An isoleucine ringed by aspartates and glutamates marks the site on the target, the D-alanyl carrier protein of Bacillota. The binder is an antibody Fv. Every structure and every binding outcome described here is computed rather than measured.

Target sequence: MLKMEEKILDLLEEICEDDIIREERDMDLFEEDILDSLGFAELLTRIEEETGVIISPSEVVRDDINTVNKILELVKSKKQG

Starting Fv: VH: EVQLVQSGAEVKKPGSSVKVSCKASGGSLSNLIISWVRQAPGQGLEWMGVIDHRRGYINYAQKFQGRVTITADESTSTAYMELSSLRSEDTAVYYCARERRSRHRRGQLLYWGQGTLVTVSS VL: NFMLTQPHSVSESPGKTVTISCTRSSGSIGSNTVQWYQQRPGSAPTTVIYDNNKRLSGVPDRFSGSIDSSSNSASLTISGLKTEDEADYYCQSTDSSGTILVFGGGTKLTVL

Modelled complex:
């Protein structure tokens, strides 16, 4: 769980190119122009590659994954916890 | 939670040098974009320079060019500021501050060290 | 380069609202972000506002930041003033390239 969280944070920092995502875990990443649609698609692909967790774009709406904490919780729930 | 811990207070003679350390800890990754800012007694904040260790970038305020050297050691997550040819006017509290790493947003100091008092007297 | 000009001091009563200005002498205030730092007596500065108007985690929501392009200035607004807000406040921005940091002269806030 902690190891998985670190992987997701590393991916987010890499894709967003902004380390604020580590500090402001409830910031809306899309409204703040930290993450865009292309970055989000890349994030889902990389999450599968790094963790094995598959999140289909069709199964989420933006409000479900617009913060770091929501992304972490979604991955955690899909991994059985 | 990010912490910046600086070395202890120093008393120096005019003409000597001082080297202040700033150790970063906390969070999952240490980011070494560190600015140095000083504050003389009763005065405001004065930027001295910045190092971005990962990019190999260093920039100094013109006032301190030639007297200040800023370095970093990534293995210990520590930045250093050395000020040479000290004068009584260099008596100040020296702060390190960690800058947000962002592609498009520069110069945002988010976390500050506790400060290091350097007193220059004969 | 440029200067950031702040009033030397402001004062206001507990429960009231104060606004501290920060005027940029050249170049557009909106072209580079403005930060605000609080420094209580005897303490290191702490960041209260970054990126013009964002509060750092843990900063009360009675602190807010704004930009006014017409006056070429930034403002820190503190509502519901508390005695613990008594401090020096510094604005800060960068030159156009984002490589040189410039602080305002600081404003002493007294809560009477």
């Amino acid at each position: 769980m902690l190891k998985m969280e670190e992987k997701i944070l590393d991916l987010l920092e890499e894709i967003c190119e902004d380390d604020i995502i580590r500090e402001e875990r409830d910031m809306d990443l899309f409204e703040e122009d930290i993450l865009d649609s292309l970055g989000f698609a890349e994030l889902l692909t990389r999450i599968e590659e790094e963790t094995g967790v598959i999140i289909s774009p069709s199964e989420v709406v933006r409000d479900d994954i617009n913060t770091v904490n929501k992304i972490l919780e979604l991955v955690k729930s899909k991994k059985q916890g | 939670e990010v912490q910046l811990v600086q070395s202890g207070a120093e008393v120096k003679k005019p003409g000597s040098s001082v080297k202040v350390s700033c150790k970063a800890s906390g969070g999952s990754l240490s980011n070494l974009i560190i600015s140095w800012v000083r504050q003389a007694p009763g005065q405001g904040l004065e930027w001295m320079g910045v190092i971005d260790h990962r990019r190999g970038y260093i920039n100094y305020a013109q006032k301190f060019q030639g007297r200040v050297t800023i370095t970093a050691d990534e293995s210990t997550s520590t930045a250093y500021m050395e000020l040479s040819s000290l004068r009584s006017e260099d008596t100040a509290v020296y702060y390190c501050a960690r800058e947000r790493r962002s592609r498009h947003r520069r110069g945002q100091l988010l976390y500050w060290g506790q400060g290091t008092l350097v007193t220059v007297s004969s | 380069n440029f200067m950031l000009t702040q009033p030397h001091s402001v004062s206001e009563s507990p429960g009231k609202t104060v606004t501290i200005s920060c005027t940029r002498s050249s170049g557009s205030i909106g072209s580079n972000t403005v930060q605000w730092y609080q420094q209580r007596p005897g303490s290191a500065p702490t960041t209260v506002i970054y990126d013009n108007n964002k509060r750092l985690s843990g900063v009360p929501d009675r602190f807010s930041g704004s930009i006014d392009s017409s006056s070429n200035s930034a403002s820190l607004t503190i509502s519901g003033l508390k005695t613990e807000d008594e401090a020096d406040y510094y604005c800060q921005s960068t030159d156009s390239s984002g490589t040189i940091l410039v602080f305002g002269g600081g404003t002493k806030l007294t809560v009477l």

Binder residues carry HC or LC for the heavy or light chain, and residues without a prefix belong to the target. Numbering is sequential along each chain.

The first mutant pairs HC S102E with LC L56G. The serine, in CDR-H3, hydrogen-bonds to D18, and the leucine, in CDR-L2, grazes E24. The predicted loss is large, and no reliable pose emerges. A carboxylate beside D18 probably repels it, though the glycine may also loosen its loop.

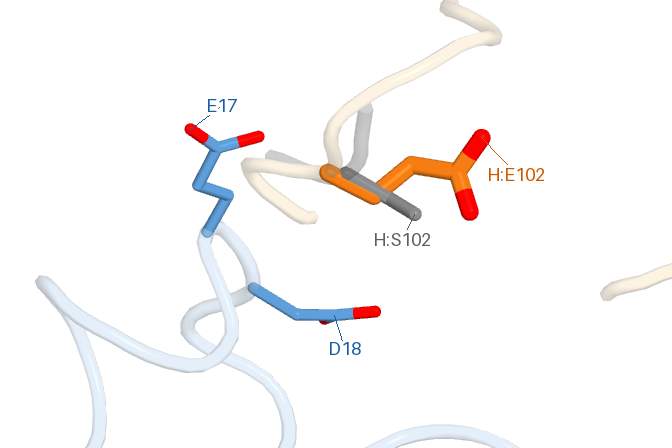
HC S102E near E17 and D18, with the old side chain gray, the new one orange and target residues blue. These views use one predicted model apiece and draw its polar contacts as dashes; the description keeps to bonds found in a majority of the models.

HC R101K changes a CDR-H3 arginine that rests against D19 and hydrogen-bonds to it through the backbone. The swap is expected to enhance affinity and becomes the current lead. Lysine keeps those contacts and adds a salt bridge to E13, a plausible source of the gain. HC S28 and HC S30 pick up R22 and E13 respectively, while salt bridges from HC R98 to E23 and HC R105 to D18 disappear.

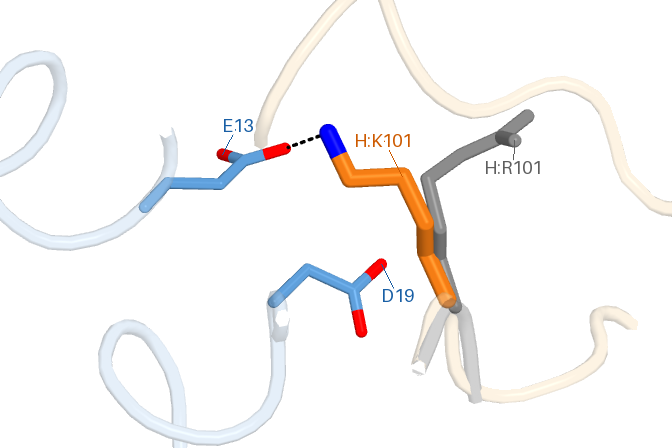
HC R101K with target E13 and D19.

HC R105M and HC Y111E replace an arginine bonded to the E32 backbone and a tyrosine that lies against E23 and hydrogen-bonds to it. Predicted affinity hardly moves, so neither is kept. Methionine only brushes D18, and glutamate puts like charge near E23. The contacts do not explain why this is tolerated.

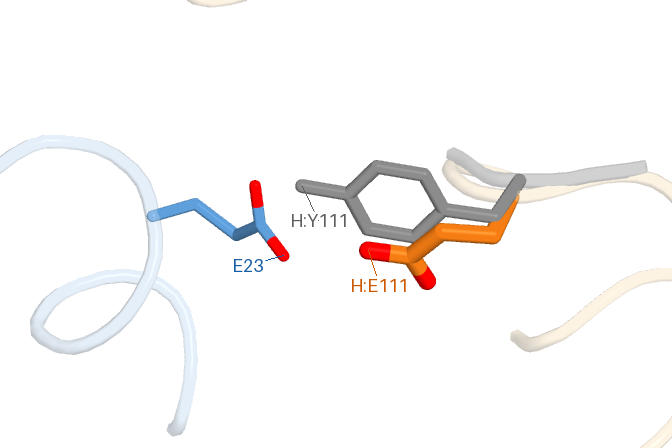
HC Y111E beside target E23.

Next come HC K101N and HC H104R. The lysine holds E13 and D19, while the histidine has no steady partner. This mutant is predicted to bind more tightly and takes over as the current lead. Asparagine gives up E13 but preserves the D19 contacts, arginine skims D33, and HC S102 settles against D18. The E13 salt bridge appears dispensable, although neither swap can be credited alone.

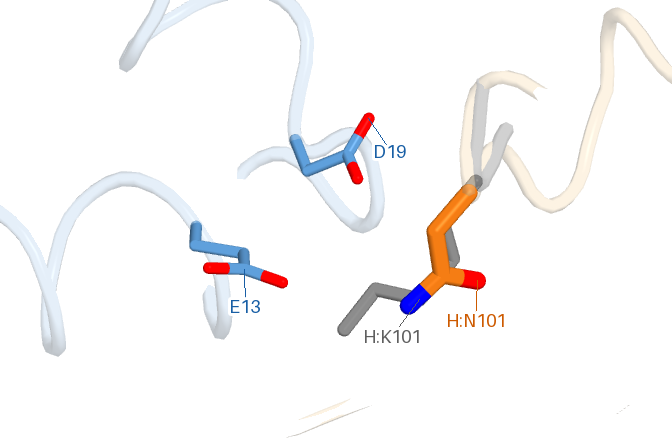
HC K101N with target E13 and D19.

HC S28Y and HC R100I alter a CDR-H1 serine hydrogen-bonded to E6 and an arginine that salt-bridges D18 while leaning on I20. Affinity is expected to fall sharply, and the complex has no dependable pose. Either added bulk or the lost charge pair could be responsible.

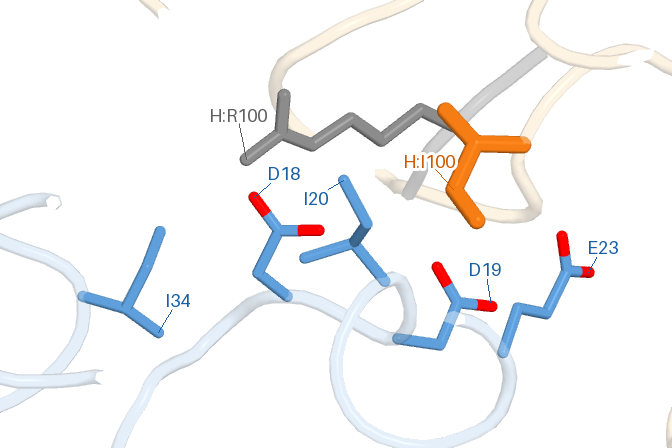
HC R100I among target D18, D19, I20, E23 and I34.

HC R100I alone again removes the arginine from D18 and I20. Predicted binding is about level, and the current lead stays. The pose shifts: isoleucine meets the hydrophobic M27 and I34, HC R98 pairs with D18, and HC N101 lets go of D19. This rearrangement may compensate for the arginine. The previous loss therefore seems to require HC S28Y, at least in that combination.

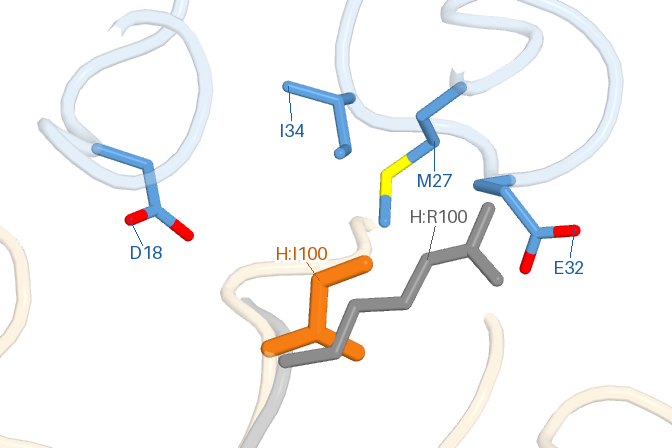
HC R100I with target D18, M27, E32 and I34, the old binder superimposed on the new pose.

HC R100Y with LC L56A changes the same arginine and the leucine at the edge of E24. The mutant is predicted to bind far more weakly, with no trustworthy placement. Tyrosine cannot replace the charge facing D18, which may matter, but alanine's share is unknown.

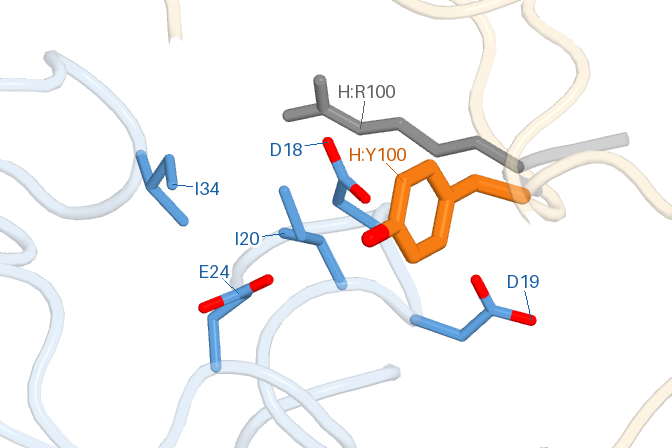
HC R100Y among target D18, D19, I20, E24 and I34.

HC R100N and HC N101H alter neighbours that together cover D18, D19 and I20. A large predicted loss follows, leaving the pose uncertain. A short, neutral asparagine probably cannot span D18 and I20, and histidine might disturb the backbone pairing with D19.

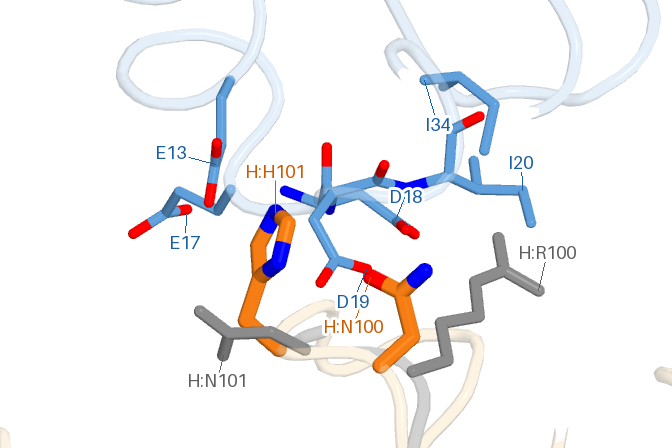
HC R100N and HC N101H overlaid on the earlier pose, near target E17, D18, D19 and I20.

LC S57D replaces a serine whose backbone hydrogen-bonds to E24. Expected affinity is essentially unchanged, and the swap is dropped. Aspartate brings like charge close to E24, perhaps offset by a new hydrogen bond from LC Y50 to that glutamate.

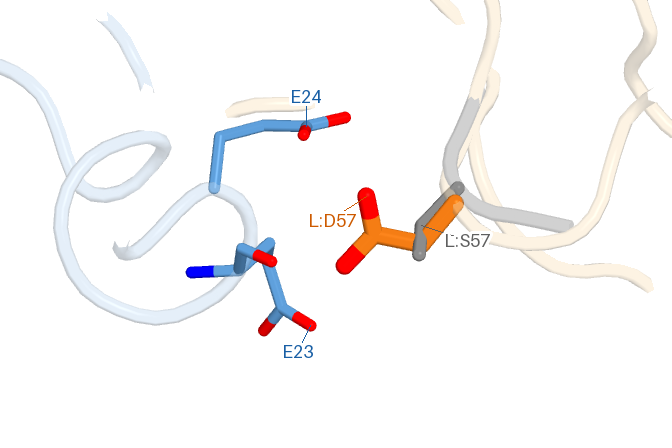
LC S57D beside target E23 and E24.

HC R98K and HC R105Y exchange two arginines, the first salt-bridged to D19 and the second bonded to the E32 backbone. The result is a predicted gain, and both enter the current lead. Lysine retains the D19 bridge, tyrosine lightly touches D18, and LC Y50 gains a hydrogen bond to E24. Either positive side chain seems to suit D19, but the contacts give no clear cause for the gain.

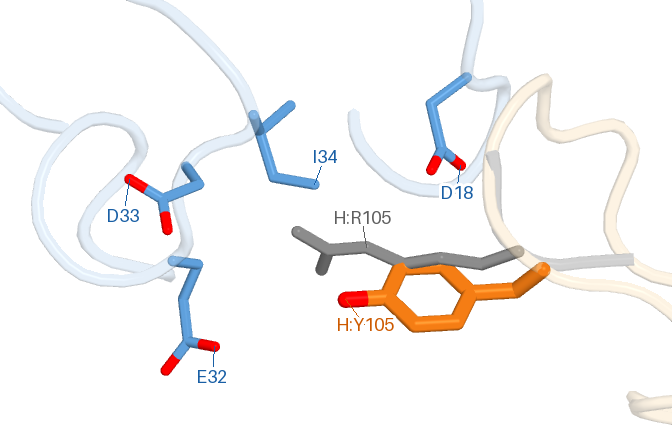
HC R105Y with target D18, E32, D33 and I34.

HC K98E, HC R100M and HC N101H together change the partners of D18, D19 and I20. They are expected to reduce affinity greatly, and no convincing pose remains. The likely cause is electrostatic, since two salt-bridging cations vanish and an acid arrives opposite an acidic patch.

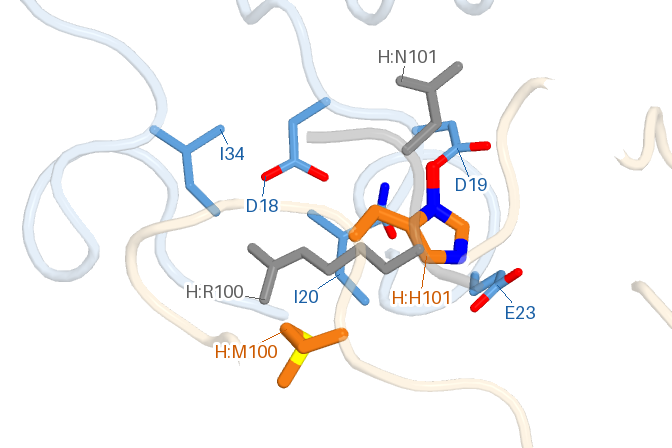
HC R100M and HC N101H near target D18, D19, I20, E23 and I34.

HC N101K returns lysine to the position where asparagine pairs with the D19 backbone. Predicted binding holds steady, so asparagine stays. Lysine makes the same D19 contacts without recovering its E13 bridge, while HC S28 and HC S30 lose contacts with E6, R22 and E13. The backbone appears to do most of the work here.

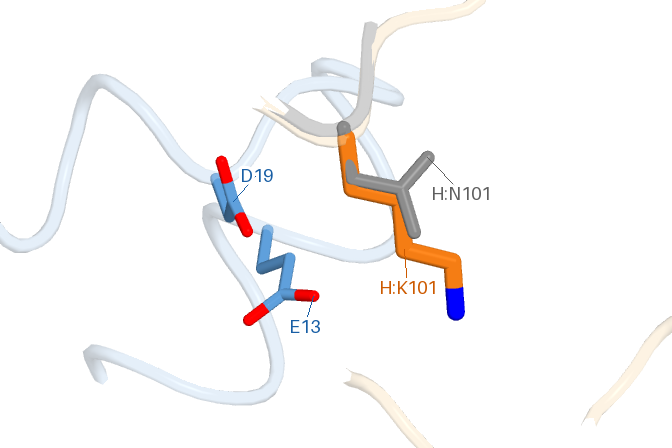
HC N101K with target E13 and D19.

HC G56D now accompanies HC N101K. The glycine, in CDR-H2, has no stable target contact, and the asparagine holds D19. The pair is predicted to be neutral and is set aside. Contacts change as with lysine alone, and the aspartate finds no partner, which probably makes its charge harmless.

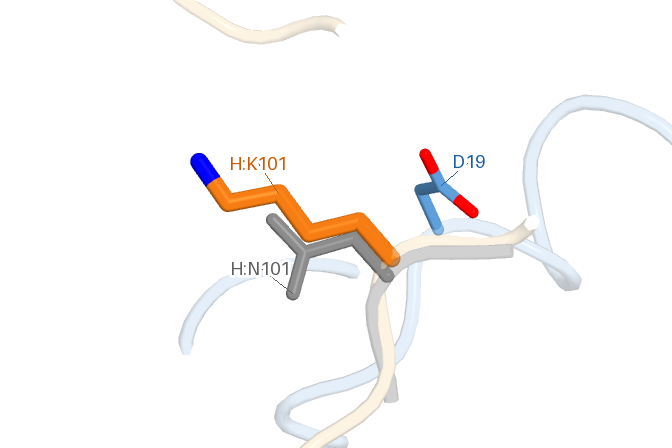
HC N101K beside target D19.

HC S30H and LC R55K replace a serine hydrogen-bonded to E13 and an arginine grazing E24. No real change in affinity is expected, and the current lead stands. Histidine merely brushes E13, lysine stays marginal at E24, and HC S28 loses its bond to E6. These outlying hydrogen bonds seem to contribute little.

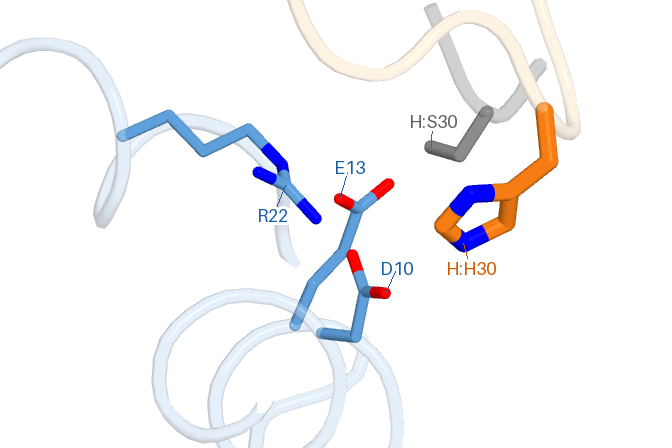
HC S30H with target D10, E13 and R22.

HC R100K and HC S102R change two partners of D18, the salt-bridging arginine and the hydrogen-bonding serine. Binding is predicted to be much weaker, with no reliable pose. Extra positive charge is apparently not enough: arginine may crowd the serine's space, or lysine may fit D18 and I20 poorly.

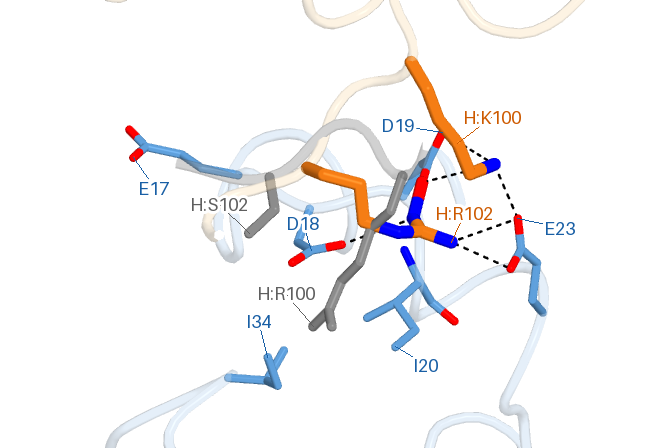
HC R100K and HC S102R near target E17, D18, D19 and I20.

HC S28W and LC L56K replace a serine now bonded to E6 and R22 and the leucine bordering E24. Modelled affinity is similar, and neither swap is retained. Tryptophan lies against R22, lysine salt-bridges E23, and HC L110 reaches I20. Lost hydrogen bonds, including that from LC Y50 to E24, may cancel these additions.

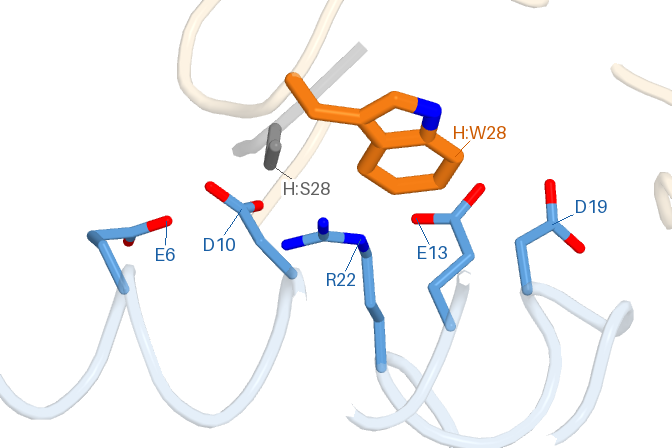
HC S28W among target E6, D10, E13, D19 and R22.

HC L29I, HC N101K and LC L56P change a leucine without steady target contact, the asparagine on D19 and the leucine skimming E24. This mutant is predicted to bind more tightly and becomes the current lead. Isoleucine stays off the target, lysine keeps D19, and proline still only grazes E24. HC L110 gains I20, while CDR-H1 loses contacts with E6, E13 and R22. Because lysine alone is neutral, the gain probably involves one or both of the other swaps, perhaps through loop shape.

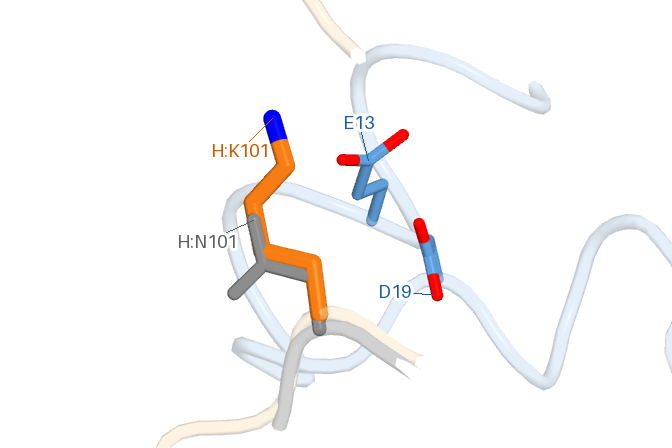
HC N101K with target E13 and D19.

That mutant is the best design overall, with a large predicted gain over the start and a confidently modelled interface. It carries HC L29I, HC R98K, HC R101K, HC H104R, HC R105Y and LC L56P.

Final Fv: VH: EVQLVQSGAEVKKPGSSVKVSCKASGGSISNLIISWVRQAPGQGLEWMGVIDHRRGYINYAQKFQGRVTITADESTSTAYMELSSLRSEDTAVYYCAKERKSRRYRGQLLYWGQGTLVTVSS VL: NFMLTQPHSVSESPGKTVTISCTRSSGSIGSNTVQWYQQRPGSAPTTVIYDNNKRPSGVPDRFSGSIDSSSNSASLTISGLKTEDEADYYCQSTDSSGTILVFGGGTKLTVL

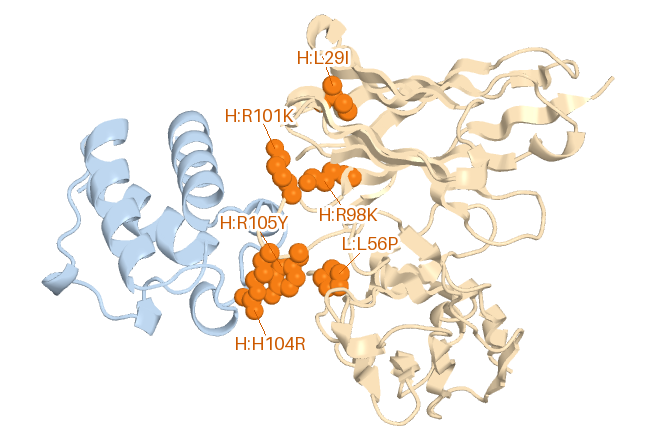
The whole final complex, with the target pale blue, the binder pale orange and side chains that differ from the start as orange spheres.

Against this target, the predictions favor a basic CDR-H3 fitted closely to the acidic run of E17, D18 and D19. HC R103 pairs with E17, lysine or arginine at HC 98 pairs with D19, and HC R100 bridges D18 while covering I20. HC 101 holds D19 through its backbone and accepts lysine or asparagine, and a small serine at HC 102 hydrogen-bonds to D18. Around this core, HC L110 and LC Y50 give I20 hydrophobic company, and LC K54 pairs with E32.

The predictions disfavor acidic or bulky replacements at HC 102, charge reversal at HC 98 and combined swaps that remove HC R100, although each of those large losses involves more than one swap. Isoleucine alone is tolerated at HC 100, with a shifted pose. HC 30, HC 105, HC 111 and LC 57 appear more forgiving, so the placement of charge seems to matter more than its total.